# A Nanobody against Bacterial Ribosomal Protein bS16

The target was bS16, a protein of the small ribosomal subunit: MLRIRLSRHGRKKDPHYRVVVAEKHKAREGRFVEIVGYYNPALKPVRLKLDLDRIEHWVKQGAQPSNTVRVLINKVRQST

The starting binder was a nanobody of 121 residues: QVQLVESGGGLVQAGGSLRLSCAASGFTFSSYAMHWYRQAPGKEREWVAAISPDGGSTHYADSVKGRFTISRDNAKNTVYLQMNSLKPEDTAVYYCNVRVFPGEDTISSYWGQGTQVTVSS

Predicted complex (target, then binder):
Amino acid sequence: MLRIRLSRHGRKKDPHYRVVVAEKHKAREGRFVEIVGYYNPALKPVRLKLDLDRIEHWVKQGAQPSNTVRVLINKVRQST
Amino acid sequence: QVQLVESGGGLVQAGGSLRLSCAASGFTFSSYAMHWYRQAPGKEREWVAAISPDGGSTHYADSVKGRFTISRDNAKNTVYLQMNSLKPEDTAVYYCNVRVFPGEDTISSYWGQGTQVTVSS
């Protein structure tokens, strides 16, 4: 049903990711219901920001984080 | 400046219906998902419904599924909440909400003033 996944943002030669809540199998860009973070692994230091309260809310509503998003959540939790 | 203005609240008997509106200004409305929340007296604000920027995806809290419908009119910069089969437990102040993501380190959440919905038994 709902997923919490990375969504590539920025079409030019500087790609970075937003963490979004969206329906599984929706092909249309922009069909997300919330942006809950961002992740730019190319920066030094790496930019990673997650809204953990909103992520928890959506998980309680049945949203499933991708494996990659689960790793990022754990990284943020360990550094707080 | 982002502004959200709710209207359409009122007093209604259980089983009745109301339609809330939220007029939006100060941002590119069609680029953002919109949400409805509610807050009953003595309780925390709770999420009610969400709609994607193009209106093609809608999601609801379990407590309102089948009774409430969120919609939007991007030409009028307005989001709606049609509430049917209202129950006394739906009594709350209803807020519309947008989360604007202007930069990498910033998430800004904007709220309207709220509109009171009271459902009598």

The site centred on the target's strand from Val33 to Tyr38 and the preceding loop, Gly30 to Phe32. Hydrophobic side chains, including Ile35 and the helical Trp58, lay among charged ones such as Arg31, Glue34, Arg47 and Asp51. The binder met this surface with all three CDR loops, while its framework Tyr37 and Trp47 reached the helix. Numbering is sequential along each chain and follows no antibody scheme.

All structures and binding outcomes here were predicted by computation, and none was measured. The starting nanobody served as the first baseline.

## 1. Gly56Leu/Ser57Gly/Asp105Glu

In CDR2, the Gly56 backbone hydrogen-bonded to target Arg31, which Ser57 only grazed. In CDR3, Asp105 made a backbone hydrogen bond to target Tyr38 and a salt bridge with Arg47.

What these edits produced was essentially unaltered predicted binding, and the baseline stayed. Leu56 rested against target Arg31, and Glu105 kept the salt bridge while packing against Tyr38 and Arg47. The new packing may have offset the loss of the backbone hydrogen bonds and of binder Phe101's contact with Tyr38.

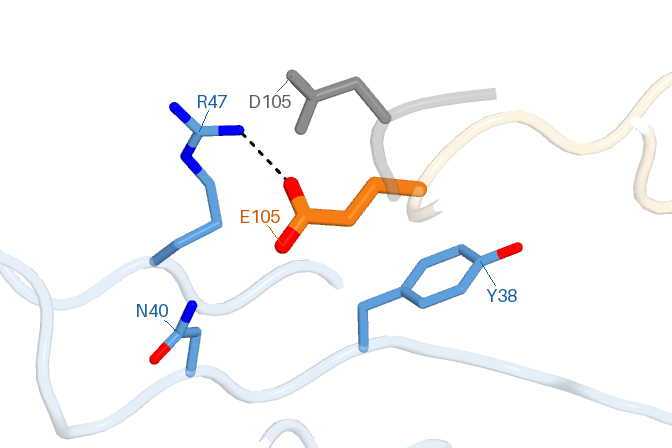
Asp105Glu near target Tyr38, Asn40 and Arg47, with the old binder laid onto the new pose (old side chain gray, new orange, target residues blue). The close-ups each come from a single predicted structure, whose polar contacts are dashed; the text goes by what most predictions agree on, which may be fewer bonds.

## 2. Asp54Ser/Glu104Asp/Asp105Asn

Asp54 in CDR2 formed a salt bridge with target Arg31. In CDR3, the backbones of Glu104 and Asp105 bonded to target Tyr38, and Asp105 paired with Arg47.

Binding-wise, the variant was predicted to be impaired, and it was dropped. It could not be placed reliably on the target. Removing the acidic partners of both arginines may have contributed, although no single edit could be blamed.

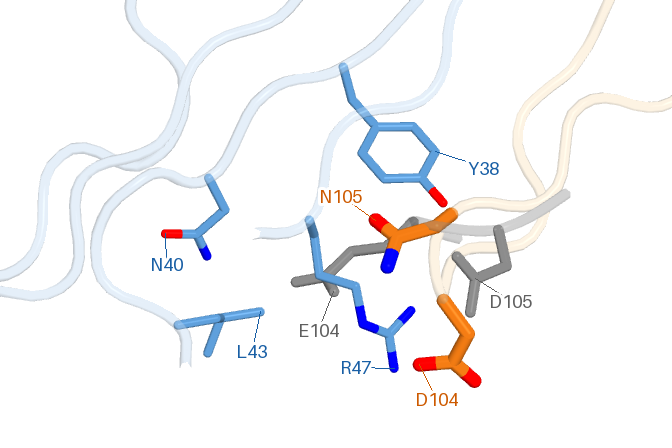
Asp105Asn and Glu104Asp laid onto the earlier pose, near target Tyr38, Asn40 and Arg47.

## 3. Pro53Asn

Pro53, in CDR2, lay against Gly30 of the target loop.

The computed outcome of Pro53Asn for engagement of the target was an improvement, and this design became the baseline. Asn53 hydrogen-bonded to the backbone of target Gly30 and Phe32, packed against Phe32, and joined it in a backbone-to-backbone bond. Proline has neither a backbone NH nor a polar side chain, so asparagine probably suited the loop's exposed peptide groups better. Elsewhere, binder Ala33 gained contact with target Phe32, as did binder Ala50 and His59 with Trp58, while Trp47 lost target Gln61.

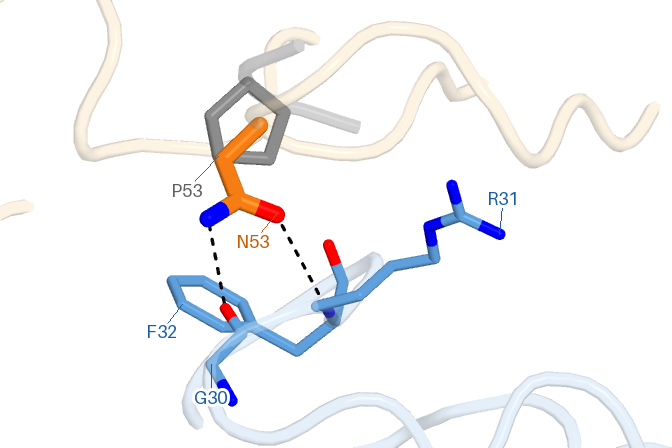
Pro53Asn beside target Gly30, Arg31 and Phe32.

## 4. Ser31Val/Gly56Thr/Arg99Phe

Ser31 in CDR1 brushed target Phe32, and Gly56 now only skirted Lys26 and Arg31. Arg99, in CDR3, formed salt bridges with target Glu34 and Asp51.

The predicted binding call was a large loss, and the edits were discarded. No dependable bound structure emerged. The likeliest cause was an uncharged ring replacing the cation that faced these carboxylates, though that edit was not isolated.

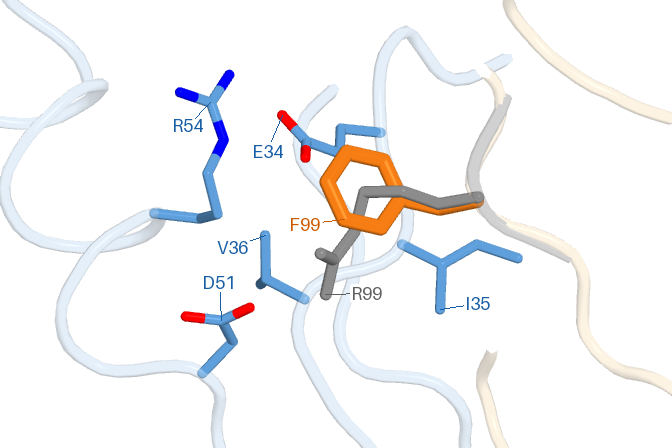
Arg99Phe laid onto the earlier pose, near target Glu34, Asp51 and Arg54.

## 5. Glu104His/Asp105Met

In the baseline CDR3, Glu104 lightly touched target His16, Tyr38 and Asn40, while Asp105 packed against Tyr38 and paired with Arg47.

In this variant, modelled recognition of the target was poorer, so the baseline stood. Neither new residue held a persistent contact, suggesting that this stretch of CDR3 had lost its footing around target Tyr38.

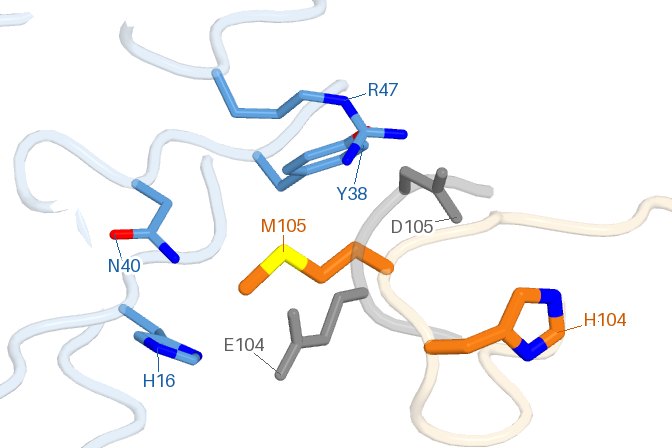
Glu104His and Asp105Met with target His16, Tyr38, Asn40 and Arg47.

## 6. Ser31Arg/Pro102Glu/Ile107Phe

Ser31 in CDR1 made only glancing contact with target Phe32. In CDR3, Pro102 had no regular partner, and Ile107 covered target Ile35, Gly37 and Tyr38.

What the edits produced was tighter predicted binding, and all three entered the baseline. Phe107 kept the isoleucine's contacts and added target Val36, whereas binder Arg31 and Glu102 remained peripheral. A broad ring plausibly fitted the strand well where Gly37 offered no side chain, but the gain belonged to the edits jointly.

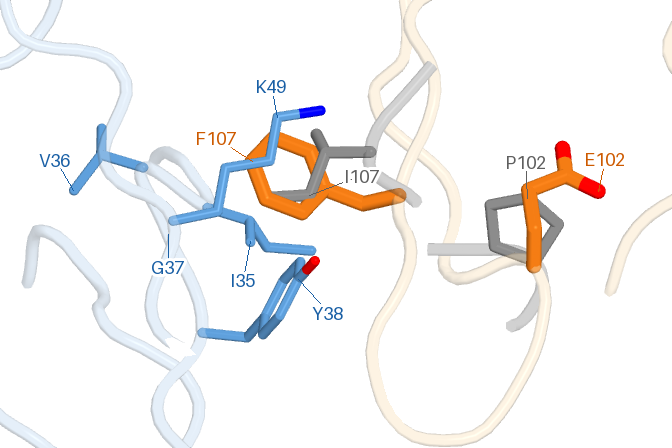
Ile107Phe and Pro102Glu with the target strand from Ile35 to Tyr38, and Lys49.

## 7. His59Leu/Arg99Asp

His59 in CDR2 sat against target Leu2, Val33 and Trp58. Arg99 paired with target Glu34 and Asp51 and hydrogen-bonded to the Ile35 backbone.

Binding-wise, the variant was severely impaired in the prediction and was set aside. The nanobody adopted a different pose, with Asp99 paired to target Arg70 and Leu59 scarcely reaching Leu2. Repulsion between Asp99 and the target's acidic pair probably disfavored the original arrangement, although His59Leu may also have mattered.

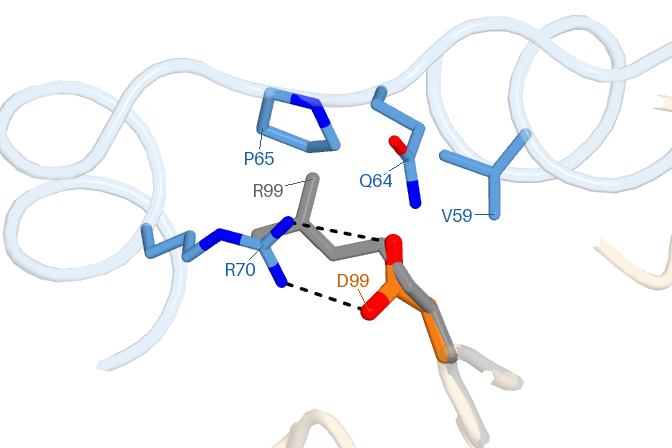
Arg99Asp near target Val59, Gln64, Pro65 and Arg70, with the old binder laid onto the new pose.

## 8. Ala50Tyr/Gly56Tyr/Thr106Ile

Ala50 in CDR2 packed against target Trp58. Gly56 and the CDR3 residue Thr106 made marginal contact with target Arg31 and Tyr38, respectively.

The computed outcome for engagement of the target was a large loss, and nothing was kept. The variant had no trustworthy pose. All three edits added bulk, and one plausible reading was that tyrosine could not fit where alanine's methyl group had met Trp58.

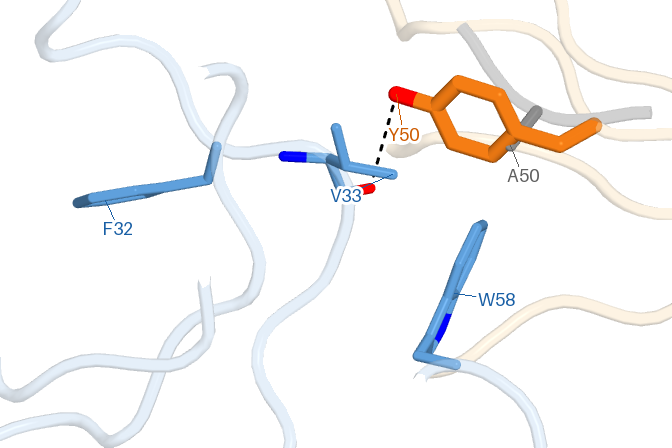
Ala50Tyr with target Phe32, Val33 and Trp58.

## 9. Glu104Gln/Asp105Asn/Phe107Asp

Within CDR3, Glu104 touched target His16, Asp105 engaged Tyr38 and Arg47, and Phe107 lay along the strand from Ile35 to Tyr38.

The predicted binding call was a loss, leaving the baseline in place. Only faint contacts remained, Gln104 with target Tyr38, Asn105 with Arg47 and Asp107 with Lys49. A small charged group was probably a poor substitute for a ring on this largely nonpolar surface, though its effect was not separated from the others.

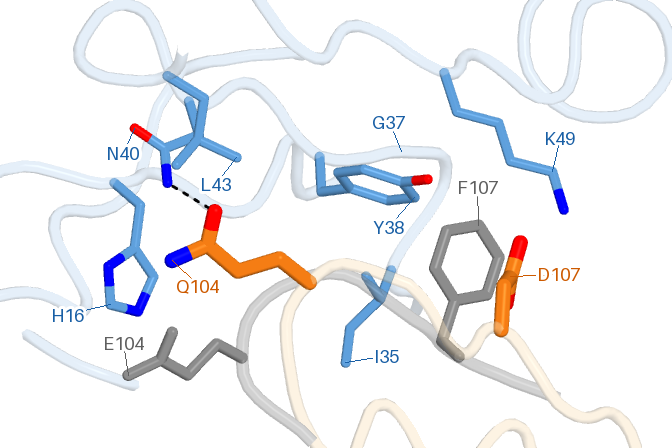
Phe107Asp and Glu104Gln with target His16, Ile35, Gly37, Tyr38 and Lys49.

## 10. Tyr32Arg/Phe101Tyr

Tyr32 in CDR1 and Phe101 in CDR3 both leaned on target Ile35, and Phe101 also met Arg18.

In this variant, modelled recognition was poorer, and neither edit was retained. Arg32 gave up Ile35 and lay near the similarly charged target Arg18, while Tyr101 kept only Ile35. Binder Ser57 also shifted its packing from target Glu23 to Arg31. Charge repulsion and reduced hydrophobic cover could both have contributed.

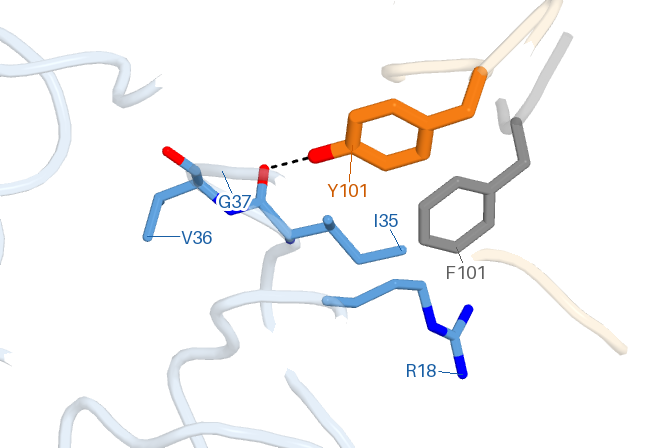
Phe101Tyr with target Arg18, Ile35, Val36 and Gly37.

## 11. Asp105Asn

Asp105 in CDR3 held target Tyr38 by packing and a backbone hydrogen bond, and Arg47 by a salt bridge.

What Asp105Asn produced was about the same predicted binding, and the baseline kept aspartate. Asn105 preserved the Tyr38 contacts and traded the salt bridge for a hydrogen bond to target Asn40. The charge therefore appeared dispensable, which pointed toward the accompanying edits as the source of the losses in designs 2 and 9.

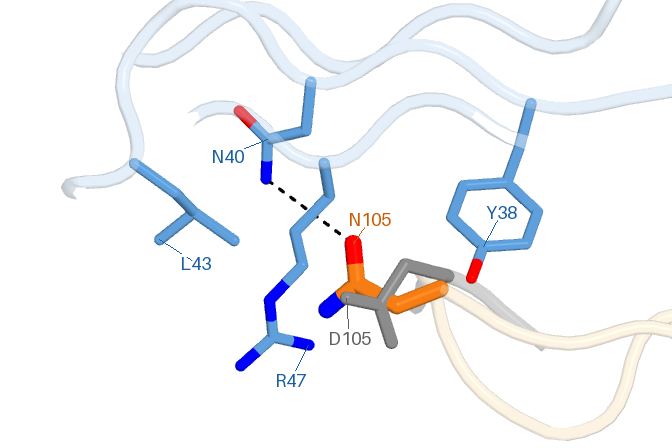
Asp105Asn with target Tyr38, Asn40, Leu43 and Arg47.

## 12. Ala33Met

Ala33, in CDR1, nestled against target Phe32 and Val33.

Binding-wise, the Ala33Met variant was predicted to be greatly impaired, and it was rejected. Met33 additionally reached target Glu34, but binder Asn53 lost its hydrogen bond to Gly30 and its backbone pairing with Phe32, and binder Tyr32 left Ile35. Target Arg54 gained a hydrogen bond from binder Asn97 but also lay close to the positive Arg99. The longer side chain seemed to act as a wedge, disturbing more than it added.

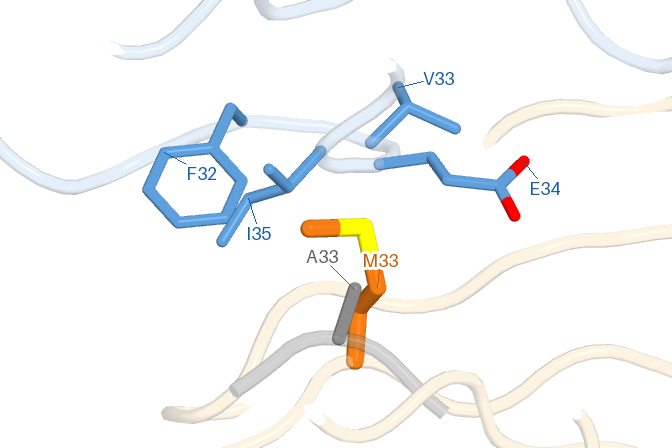
Ala33Met with target Phe32, Val33, Glu34 and Ile35.

## 13. Arg99Lys/Ser108Pro

In CDR3, Arg99 bridged target Glu34 and Asp51 and bonded to the Ile35 backbone. Ser108 had no lasting target contact.

The computed outcome for engagement of the target was an improvement, and both edits joined the baseline. Lys99 preserved those polar interactions and packed against Ile35 instead of the acidic pair, while Pro108 stayed off the target. Lysine may have fitted more neatly, or proline may have stiffened the loop, but the contacts did not settle which.

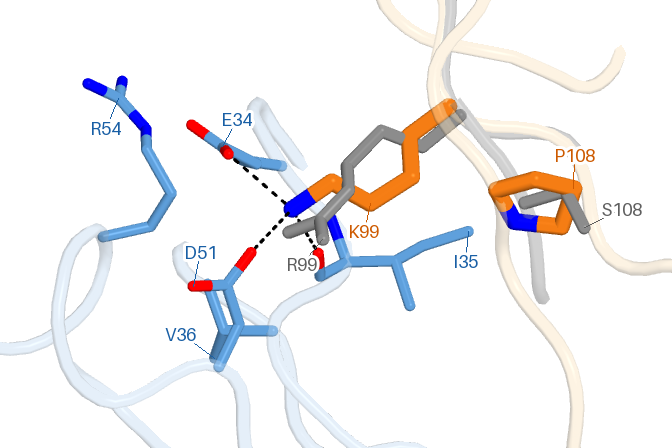
Arg99Lys and Ser108Pro with target Glu34, Ile35, Asp51 and Arg54.

## 14. Gly56Val

Gly56 in CDR2 lay just within reach of target Arg31.

The predicted binding call for Gly56Val was no appreciable change, so glycine remained. Val56 packed against Arg31, as leucine had in design 1. Extra contact at this apparently peripheral position seemed to be worth little.

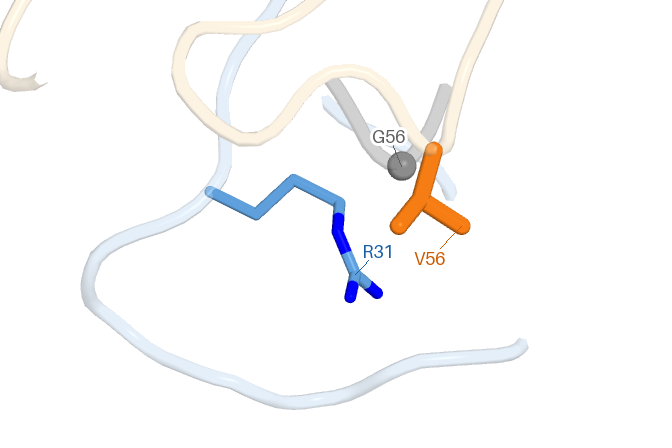
Gly56Val beside target Arg31.

## 15. Phe101Met

The ring of Phe101, in CDR3, rested on target Arg18 and Ile35.

In the Phe101Met variant, modelled recognition was intact but no better, and the baseline held. Met101 kept both partners and added target Tyr38, while binder Lys99 lost its packing against Ile35. A flexible hydrophobic chain could apparently stand in for the ring.

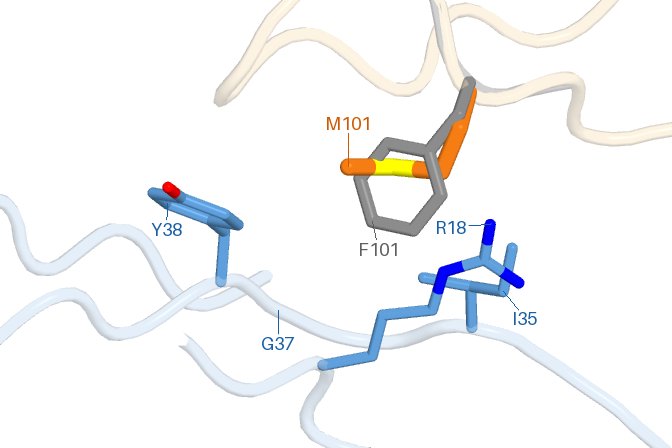
Phe101Met with target Arg18, Ile35, Gly37 and Tyr38.

## 16. Asn53Pro/Phe101Met/Glu104Gly

Asn53 in CDR2 hydrogen-bonded to the backbone of target Gly30 and Phe32. In CDR3, Phe101 covered target Arg18 and Ile35, and Glu104 lay against Tyr38, near the likewise acidic Asp14.

What these edits produced was much weaker predicted binding, and none was carried forward. Pro53 touched the target loop without hydrogen bonds, Met101 packed only against Tyr38, and Gly104 hardly reached it. Binder Ala33, Ala50 and Ser57 lost their packing against target Phe32, Trp58 and Glu23, respectively. Since Phe101Met alone had been neutral and Pro53Asn beneficial, the return to proline was the likeliest cause, with Glu104Gly a possible contributor.

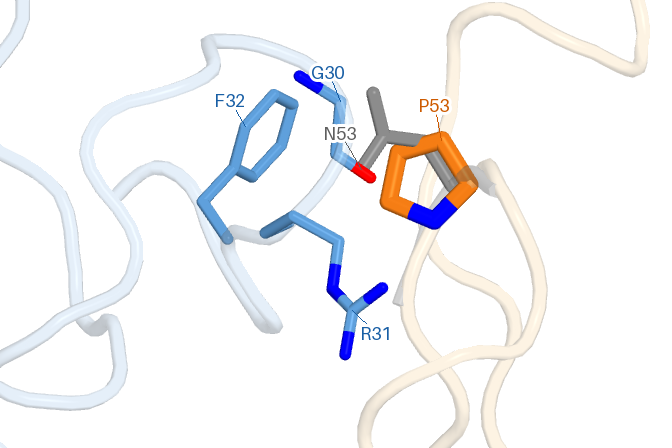
Asn53Pro beside target Gly30, Arg31 and Phe32.

## The resulting design and the target's preferences

Design 13 was the best overall, with far better predicted binding than the start. It carried Ser31Arg/Pro53Asn/Arg99Lys/Pro102Glu/Ile107Phe/Ser108Pro.

Its sequence was: QVQLVESGGGLVQAGGSLRLSCAASGFTFSRYAMHWYRQAPGKEREWVAAISNDGGSTHYADSVKGRFTISRDNAKNTVYLQMNSLKPEDTAVYYCNVKVFEGEDTFPSYWGQGTQVTVSS

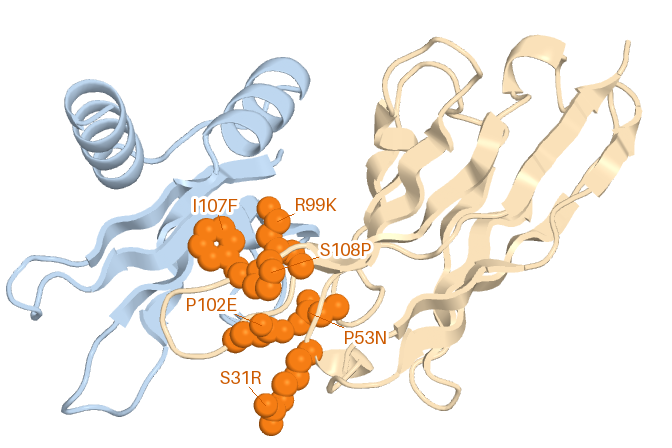
The final complex, with the target pale blue, the binder pale orange and side chains that differ from the start as orange spheres.

The predictions favored a binder that satisfied the target's backbone as well as its side chains. That meant asparagine at binder position 53 for the Gly30 to Phe32 loop, a cation at 99 for Glu34 and Asp51, and a large hydrophobic residue at 107 over the strand. Position 101 accepted phenylalanine or methionine against target Arg18 and Ile35, and position 105 accepted aspartate or asparagine against Tyr38. Binder His35, Tyr37 and Trp47 supported the interface but were never varied, while Asp54 and His59 were changed only in combinations that fared worse.

The predictions disfavored bulk at binder position 33 and probably 50. On the evidence of combined edits, they also argued against losing the positive charge at 99, placing an acid at 107, or putting a cation at 32 beside target Arg18. Added packing at position 56 brought no predicted benefit.